Interviewer: What surface does this binder cover?

Designer: A patch on thioredoxin from Mycoplasma pneumoniae, made of a helix near the start of the chain, the loop after it, part of another helix and a turn between strands. All structures and outcomes here come from computation, with nothing measured by experiment.

Interviewer: The target sequence is: MVTEIKSLKQLGELFASNNKVIIDFWAEWCGPCKITGPEFAKAASEVSTVAFAKVNVDEQTDIAAAYKITSLPTIVLFEKGQEKHRAIGFMPKAKIVQLVSQ

The starting minibinder, with 90 residues, is: SPISRADEEAIKEIIEELIELMARGGDDEETRRAFEKLYEVVERNDDKLSDDLRQRARNVLRFAMRFRPDADEELRDVFERLERRLERGQ

Here is the predicted structure of the unmutated complex.
Amino acid sequence: MVTEIKSLKQLGELFASNNKVIIDFWAEWCGPCKITGPEFAKAASEVSTVAFAKVNVDEQTDIAAAYKITSLPTIVLFEKGQEKHRAIGFMPKAKIVQLVSQ
Amino acid sequence: SPISRADEEAIKEIIEELIELMARGGDDEETRRAFEKLYEVVERNDDKLSDDLRQRARNVLRFAMRFRPDADEELRDVFERLERRLERGQ
């Protein structure tokens, strides 16, 4: 299950409740995001111990700015509220699963 | 040995308050006061915190630090003191 983040409050609640969080930062105009999104959702269906979320950077400009998102798609892994890894560009399901499983 | 129910509820309530402050853009003084309350409850329950409560408090702290890069010196001091307490796991 991929949670769509629609507010800073929702994001704060996600981090408070989950030690491992991975976020897909995307936008409607982003071609590679259209391919990455389905792969991210497939990874979410295979890994239940990690919170999968997505953030539309046009709808959540303050969140995108706070995490310094300058290219899309950007996938960011957090552990215990701290950024641990960041990847820019298309990411296939297998790489996403590998990243959250380490 | 378990944390008292009152202190457990206090931590949960303060975490909710902190998330709301971050969401609505509460000023540094409001934020500092809320984190000071959290620090006091955490400090007096040091080794009694469950892993879950410790993790929730740590995660909220790090979330707040991300969204307050321009925190004043007093707020940064509370962030640092609380982080040290929560990360030692004592």

How do they meet?

Designer: The binder's helix 1 lies against target K9, G12 and E13. Its helix 3 runs from target N19 and K80 to a hydrophobic patch around target L8, F15 and Y67.

Interviewer: Taking the binder changes in turn, is the Q55->H variant predicted to bind more tightly than the start?

Designer: No, about as tightly. Histidine, like glutamine, touches target N19 and hydrogen-bonds to it.

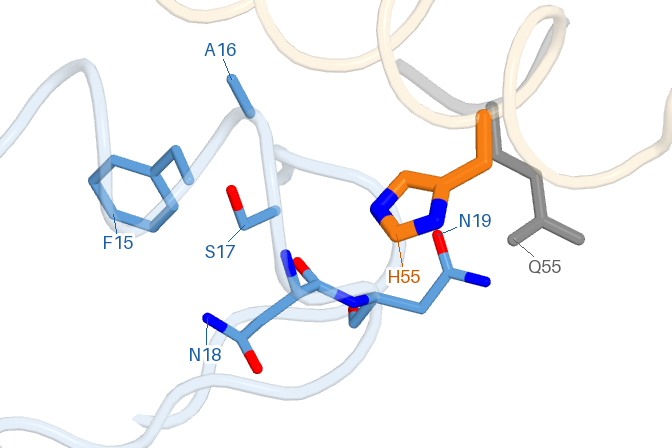
Q55->H near target N18 and N19, with the old side chain gray, the new one orange and target residues blue. Dashes in these pictures mark polar contacts in a single prediction; some don't hold up in repeat predictions, and the text doesn't count them.

Interviewer: How does Q55->E look?

Designer: Poor; predicted binding deteriorates. The bond to target N19 remains, and binder N59 gains one to the backbone of target G81. The contacts don't explain the loss, though the added negative charge may be unwelcome.

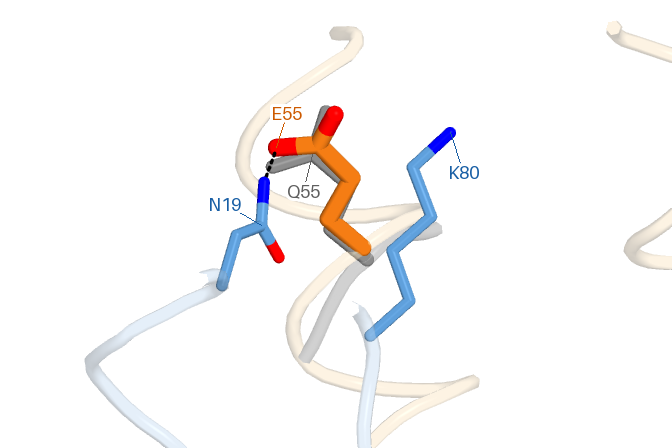
Q55->E with target N19 and K80.

Interviewer: Does E73->P weaken or strengthen the grip?

Designer: Neither, in the model. This helix 4 position makes no lasting contact with the target before or after.

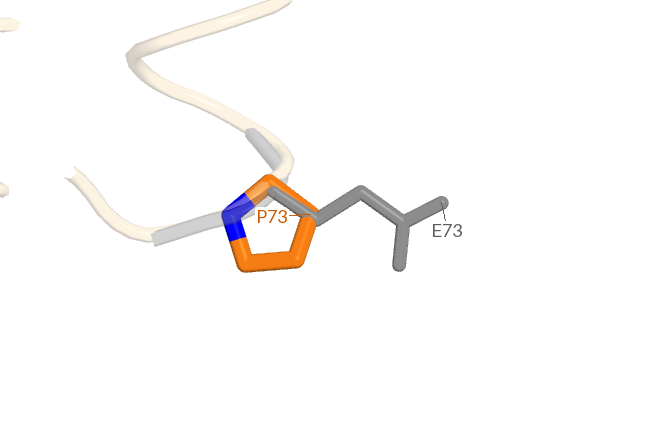
E73->P, with no target residue close enough to show.

Interviewer: True or false: N59->K changes binding very little.

Designer: False; predicted binding deteriorates sharply, and no reliable binding arrangement emerges. Binder N59 hydrogen-bonds to target N19 and the backbone of F15 and N18, and rests against K80. Its short amide can both donate and accept hydrogen bonds, which a long, charged lysine cannot copy.

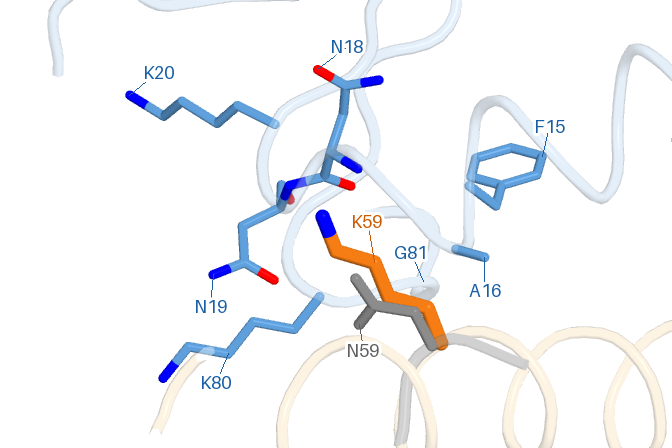
N59->K laid onto the earlier pose, with target F15, N18, N19 and K80.

Interviewer: Does a variant with M22->K, R62->D and F63->T bind more tightly?

Designer: No, far less tightly by prediction, and its placement is uncertain. Binder M22 only grazes target L8, but R62 bonds to the backbone of target K80, and F63 covers target L8, L11, G12 and F15. Losing either could matter, but the changes can't be separated.

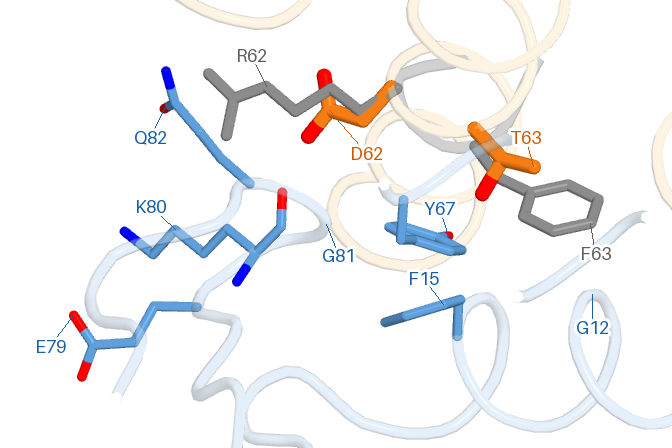
F63->T and R62->D laid onto the earlier pose, with target G12, F15, K80 and G81.

Interviewer: What is the outlook for Q55->N?

Designer: Promising: predicted binding improves, making this the best design so far. The shorter asparagine still touches target N19 but gives up its hydrogen bond. Binder R58 now bonds to N19, so the shortening may make room for a better partner.

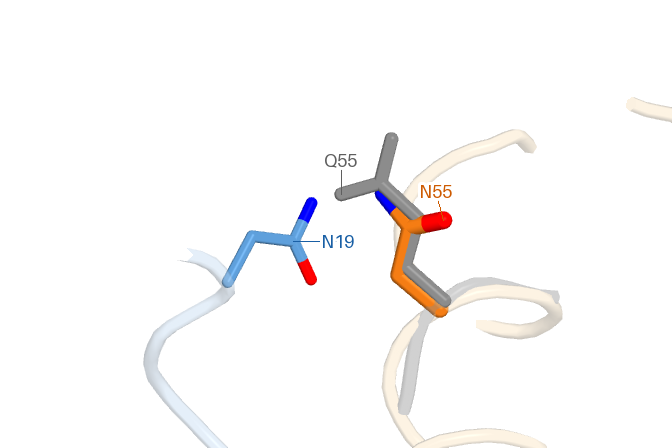
Q55->N beside target N19.

Interviewer: With N55 carried forward, what does F63->H do to the grip?

Designer: It weakens it greatly in the model. Histidine touches target L11 and F15 and hydrogen-bonds to target Y67, but leaves L8 and G12. A smaller, polar ring probably suits this hydrophobic patch less well.

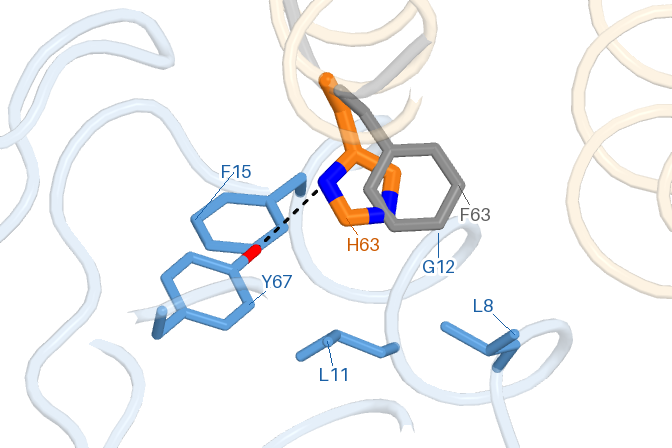
F63->H among target L8, L11, G12, F15 and Y67.

Interviewer: True or false: I19->L makes little difference.

Designer: False; predicted binding improves, and the change is kept. Leucine stays on target G12 and E13 but leaves K9. Binder E16 gains a salt bridge with that lysine and binder V60 reaches target A16, which may outweigh the packing lost elsewhere.

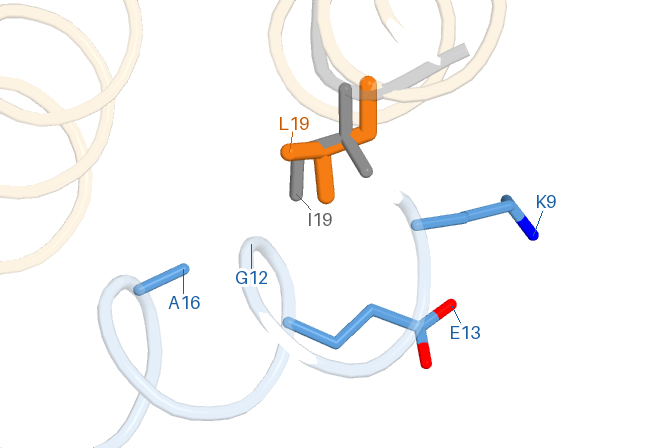
I19->L with target K9, G12, E13 and A16.

Interviewer: Does R58->G bind more tightly than that design?

Designer: No, it is predicted to bind less tightly. Glycine loses the arginine's bond to target N19 and its contact with K80, and tends to destabilize helices. Those costs apparently exceed any relief from removing a positive charge near K80.

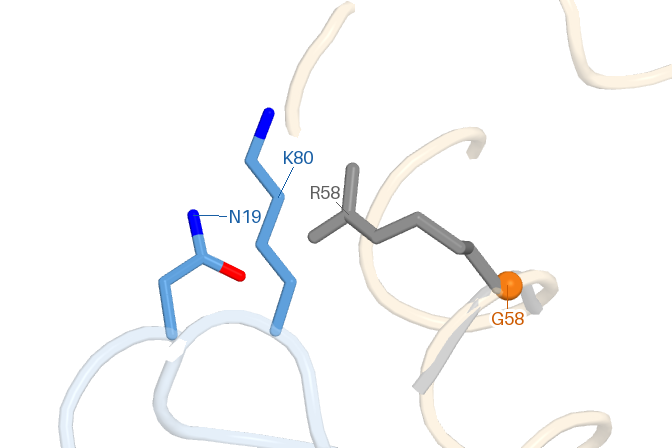
R58->G beside target N19 and K80.

Interviewer: How do V41->A, N55->E and F67->A look together?

Designer: Very poor; computed binding falls steeply. Binder position 41 is away from the target, and E55 hydrogen-bonds to target N19. Alanine at 67 loses the ring's contacts with target L8, I63, A66 and Y67. That is a plausible cause, but glutamate at 55 also fares poorly alone.

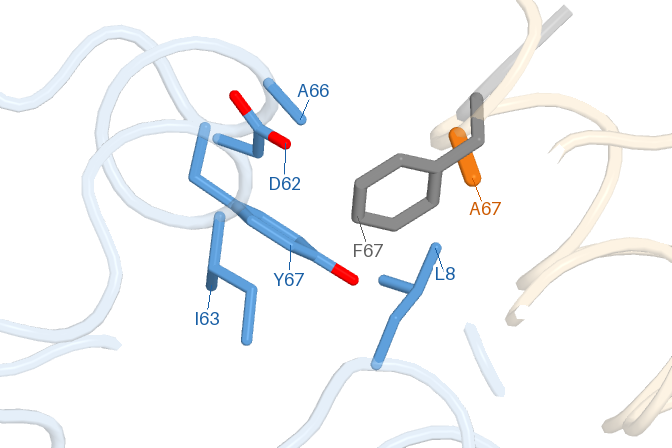
F67->A facing target L8, I63, A66 and Y67.

Interviewer: Does N59->T strengthen or weaken the hold?

Designer: The predicted hold is much weaker, with no dependable pose. Threonine is small and polar, yet like lysine it lacks the amide that seems to fit the target's backbone and N19.

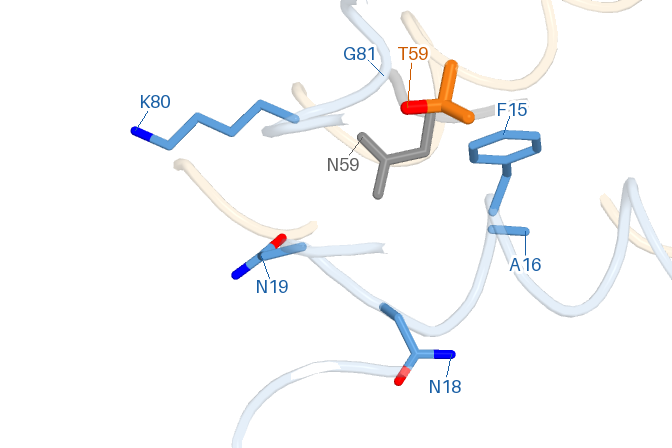
N59->T laid onto the earlier pose, with target F15, N18, N19 and K80.

Interviewer: True or false: R62->N leaves binding much as it is.

Designer: False; expected binding drops sharply. Asparagine keeps the bond to the target's K80 backbone and the contacts with G81 and Q82, so these don't explain it. Arginine's length or charge may matter.

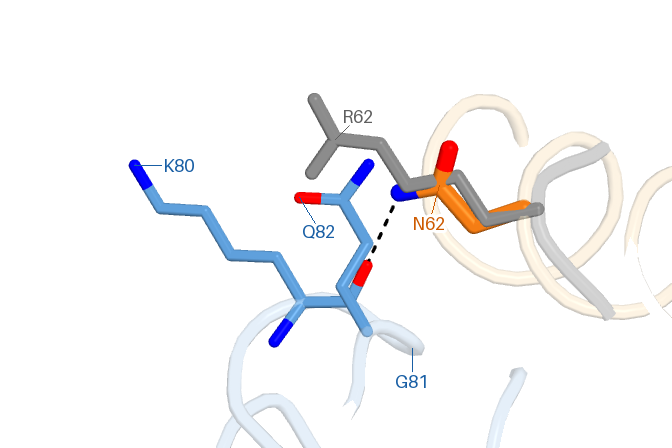
R62->N with target K80, G81 and Q82.

Interviewer: Is binding tighter with E20->D, R56->A and R62->E?

Designer: No, the prediction is far weaker. Binder D20 keeps the salt bridge to target K9 but loses the packing, and position 56 still just brushes target A16. Binder E62 loses the bond to the K80 backbone, while R58 lets go of target N19 and K80. No single change can be blamed.

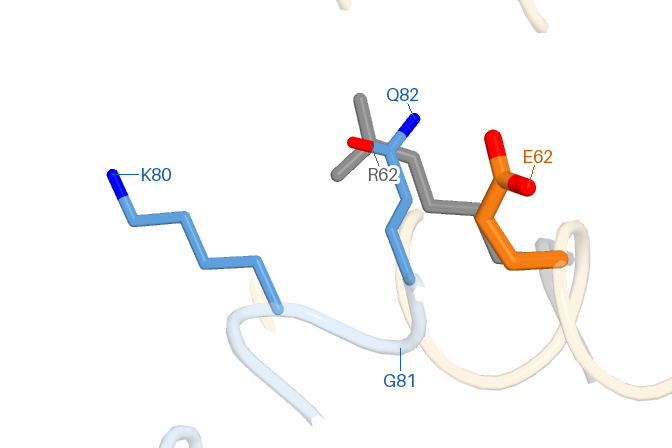
R62->E with target K80, G81 and Q82.

Interviewer: How does R56->L fare?

Designer: Very poorly; modelled binding declines steeply. Arginine only skims target A16 and S17, whereas leucine settles against A16, so the contacts offer no explanation.

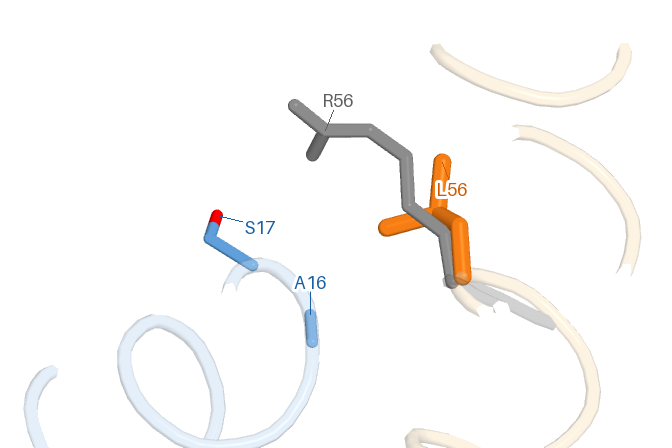
R56->L beside target A16 and S17.

Interviewer: Do L19->I, M22->I and F67->M together loosen or tighten the grip?

Designer: They are predicted to tighten it, giving a new best design so far. Restored I19 touches target K9 again, though binder E16 loses its salt bridge. Binder I22 still grazes target L8, while A23 now meets L8 and K9. Flexible, hydrophobic M67 keeps target L8, A66 and Y67 but leaves I63. The credit belongs to the set.

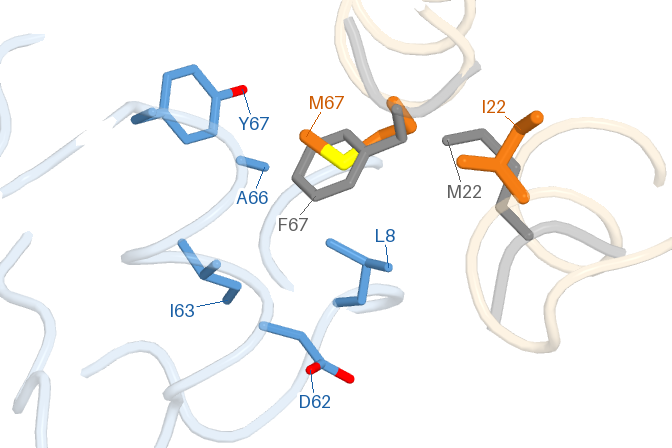
F67->M and M22->I near target L8, I63, A66 and Y67.

Interviewer: True or false: adding E20->L, R62->F and R66->E has little effect.

Designer: False; predicted binding is far worse. Binder L20 loses the salt bridge to target K9, F62 the bond to the K80 backbone, and E66 a salt bridge to target E83. Binder R58 also loses its bond to target N19. These polar losses probably add up, in unknown shares.

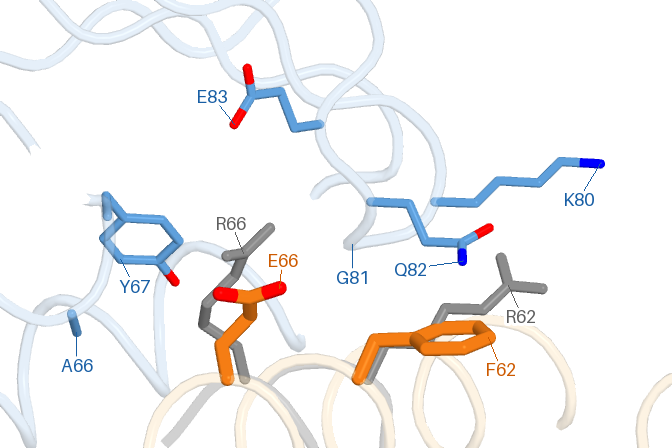
R62->F and R66->E with target Y67, K80, Q82 and E83.

Interviewer: Does the variant with L49->M, S50->T and D51->E bind more tightly?

Designer: No, about equally in the model. These positions, in a binder loop and at the start of helix 3, have no persistent target contact either way. Binder M67 slips off target Y67 without evident cost.

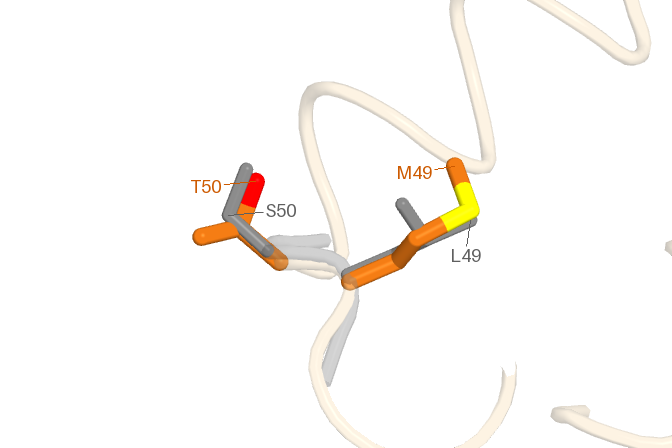
L49->M and S50->T, with no target residue near enough to show.

Interviewer: How does D51->E look alone?

Designer: Unremarkable, with predicted binding essentially unchanged. The charge is the same, and neither side chain engages the target.

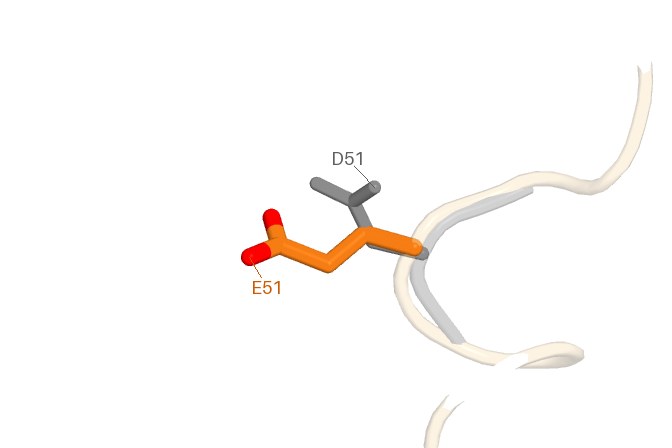
D51->E, with no target residue in range.

Interviewer: Does I22->Y weaken or strengthen the grip?

Designer: It weakens the predicted grip greatly. Tyrosine, like isoleucine, hardly reaches target L8, and binder A23 loses its contact there. The bulky ring may disturb how helix 1 sits.

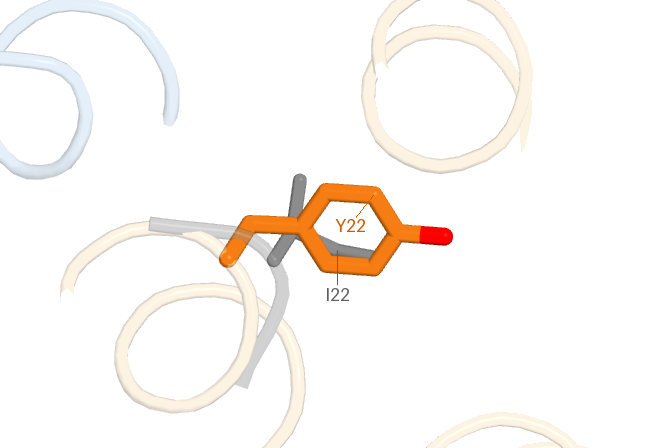
I22->Y, with no target residue close enough to draw.

Interviewer: Which design is best overall?

Designer: The one that differs from the start by M22->I, Q55->N and F67->M. It has a confidently modelled interface and far better predicted binding. Its sequence is: SPISRADEEAIKEIIEELIELIARGGDDEETRRAFEKLYEVVERNDDKLSDDLRNRARNVLRFAMRMRPDADEELRDVFERLERRLERGQ

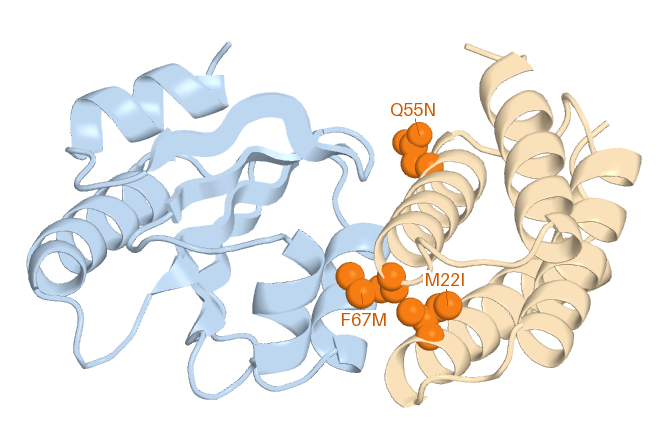
The final complex, with the target pale blue, the binder pale orange and side chains that differ from the start as orange spheres.

Interviewer: So what does this target want from a binder?

Designer: The predictions favor hydrophobic cover around target L8, F15 and Y67, with phenylalanine at binder position 63 and methionine, or plausibly phenylalanine, at 67. Along the loops at target N19 and K80, they favor asparagine at binder positions 55 and 59 and arginine at 58 and 62. Isoleucine or leucine at 19 suits target G12 and E13. Binder E20 and R66 pair with target K9 and E83 and look worth keeping, though neither is changed alone.

The predictions argue against replacing binder N59, R62 or F63, and against tyrosine at 22, glutamate at 55, leucine at 56 or glycine at 58. Changes at 49 to 51 and 73, away from the target, offer no expected gain.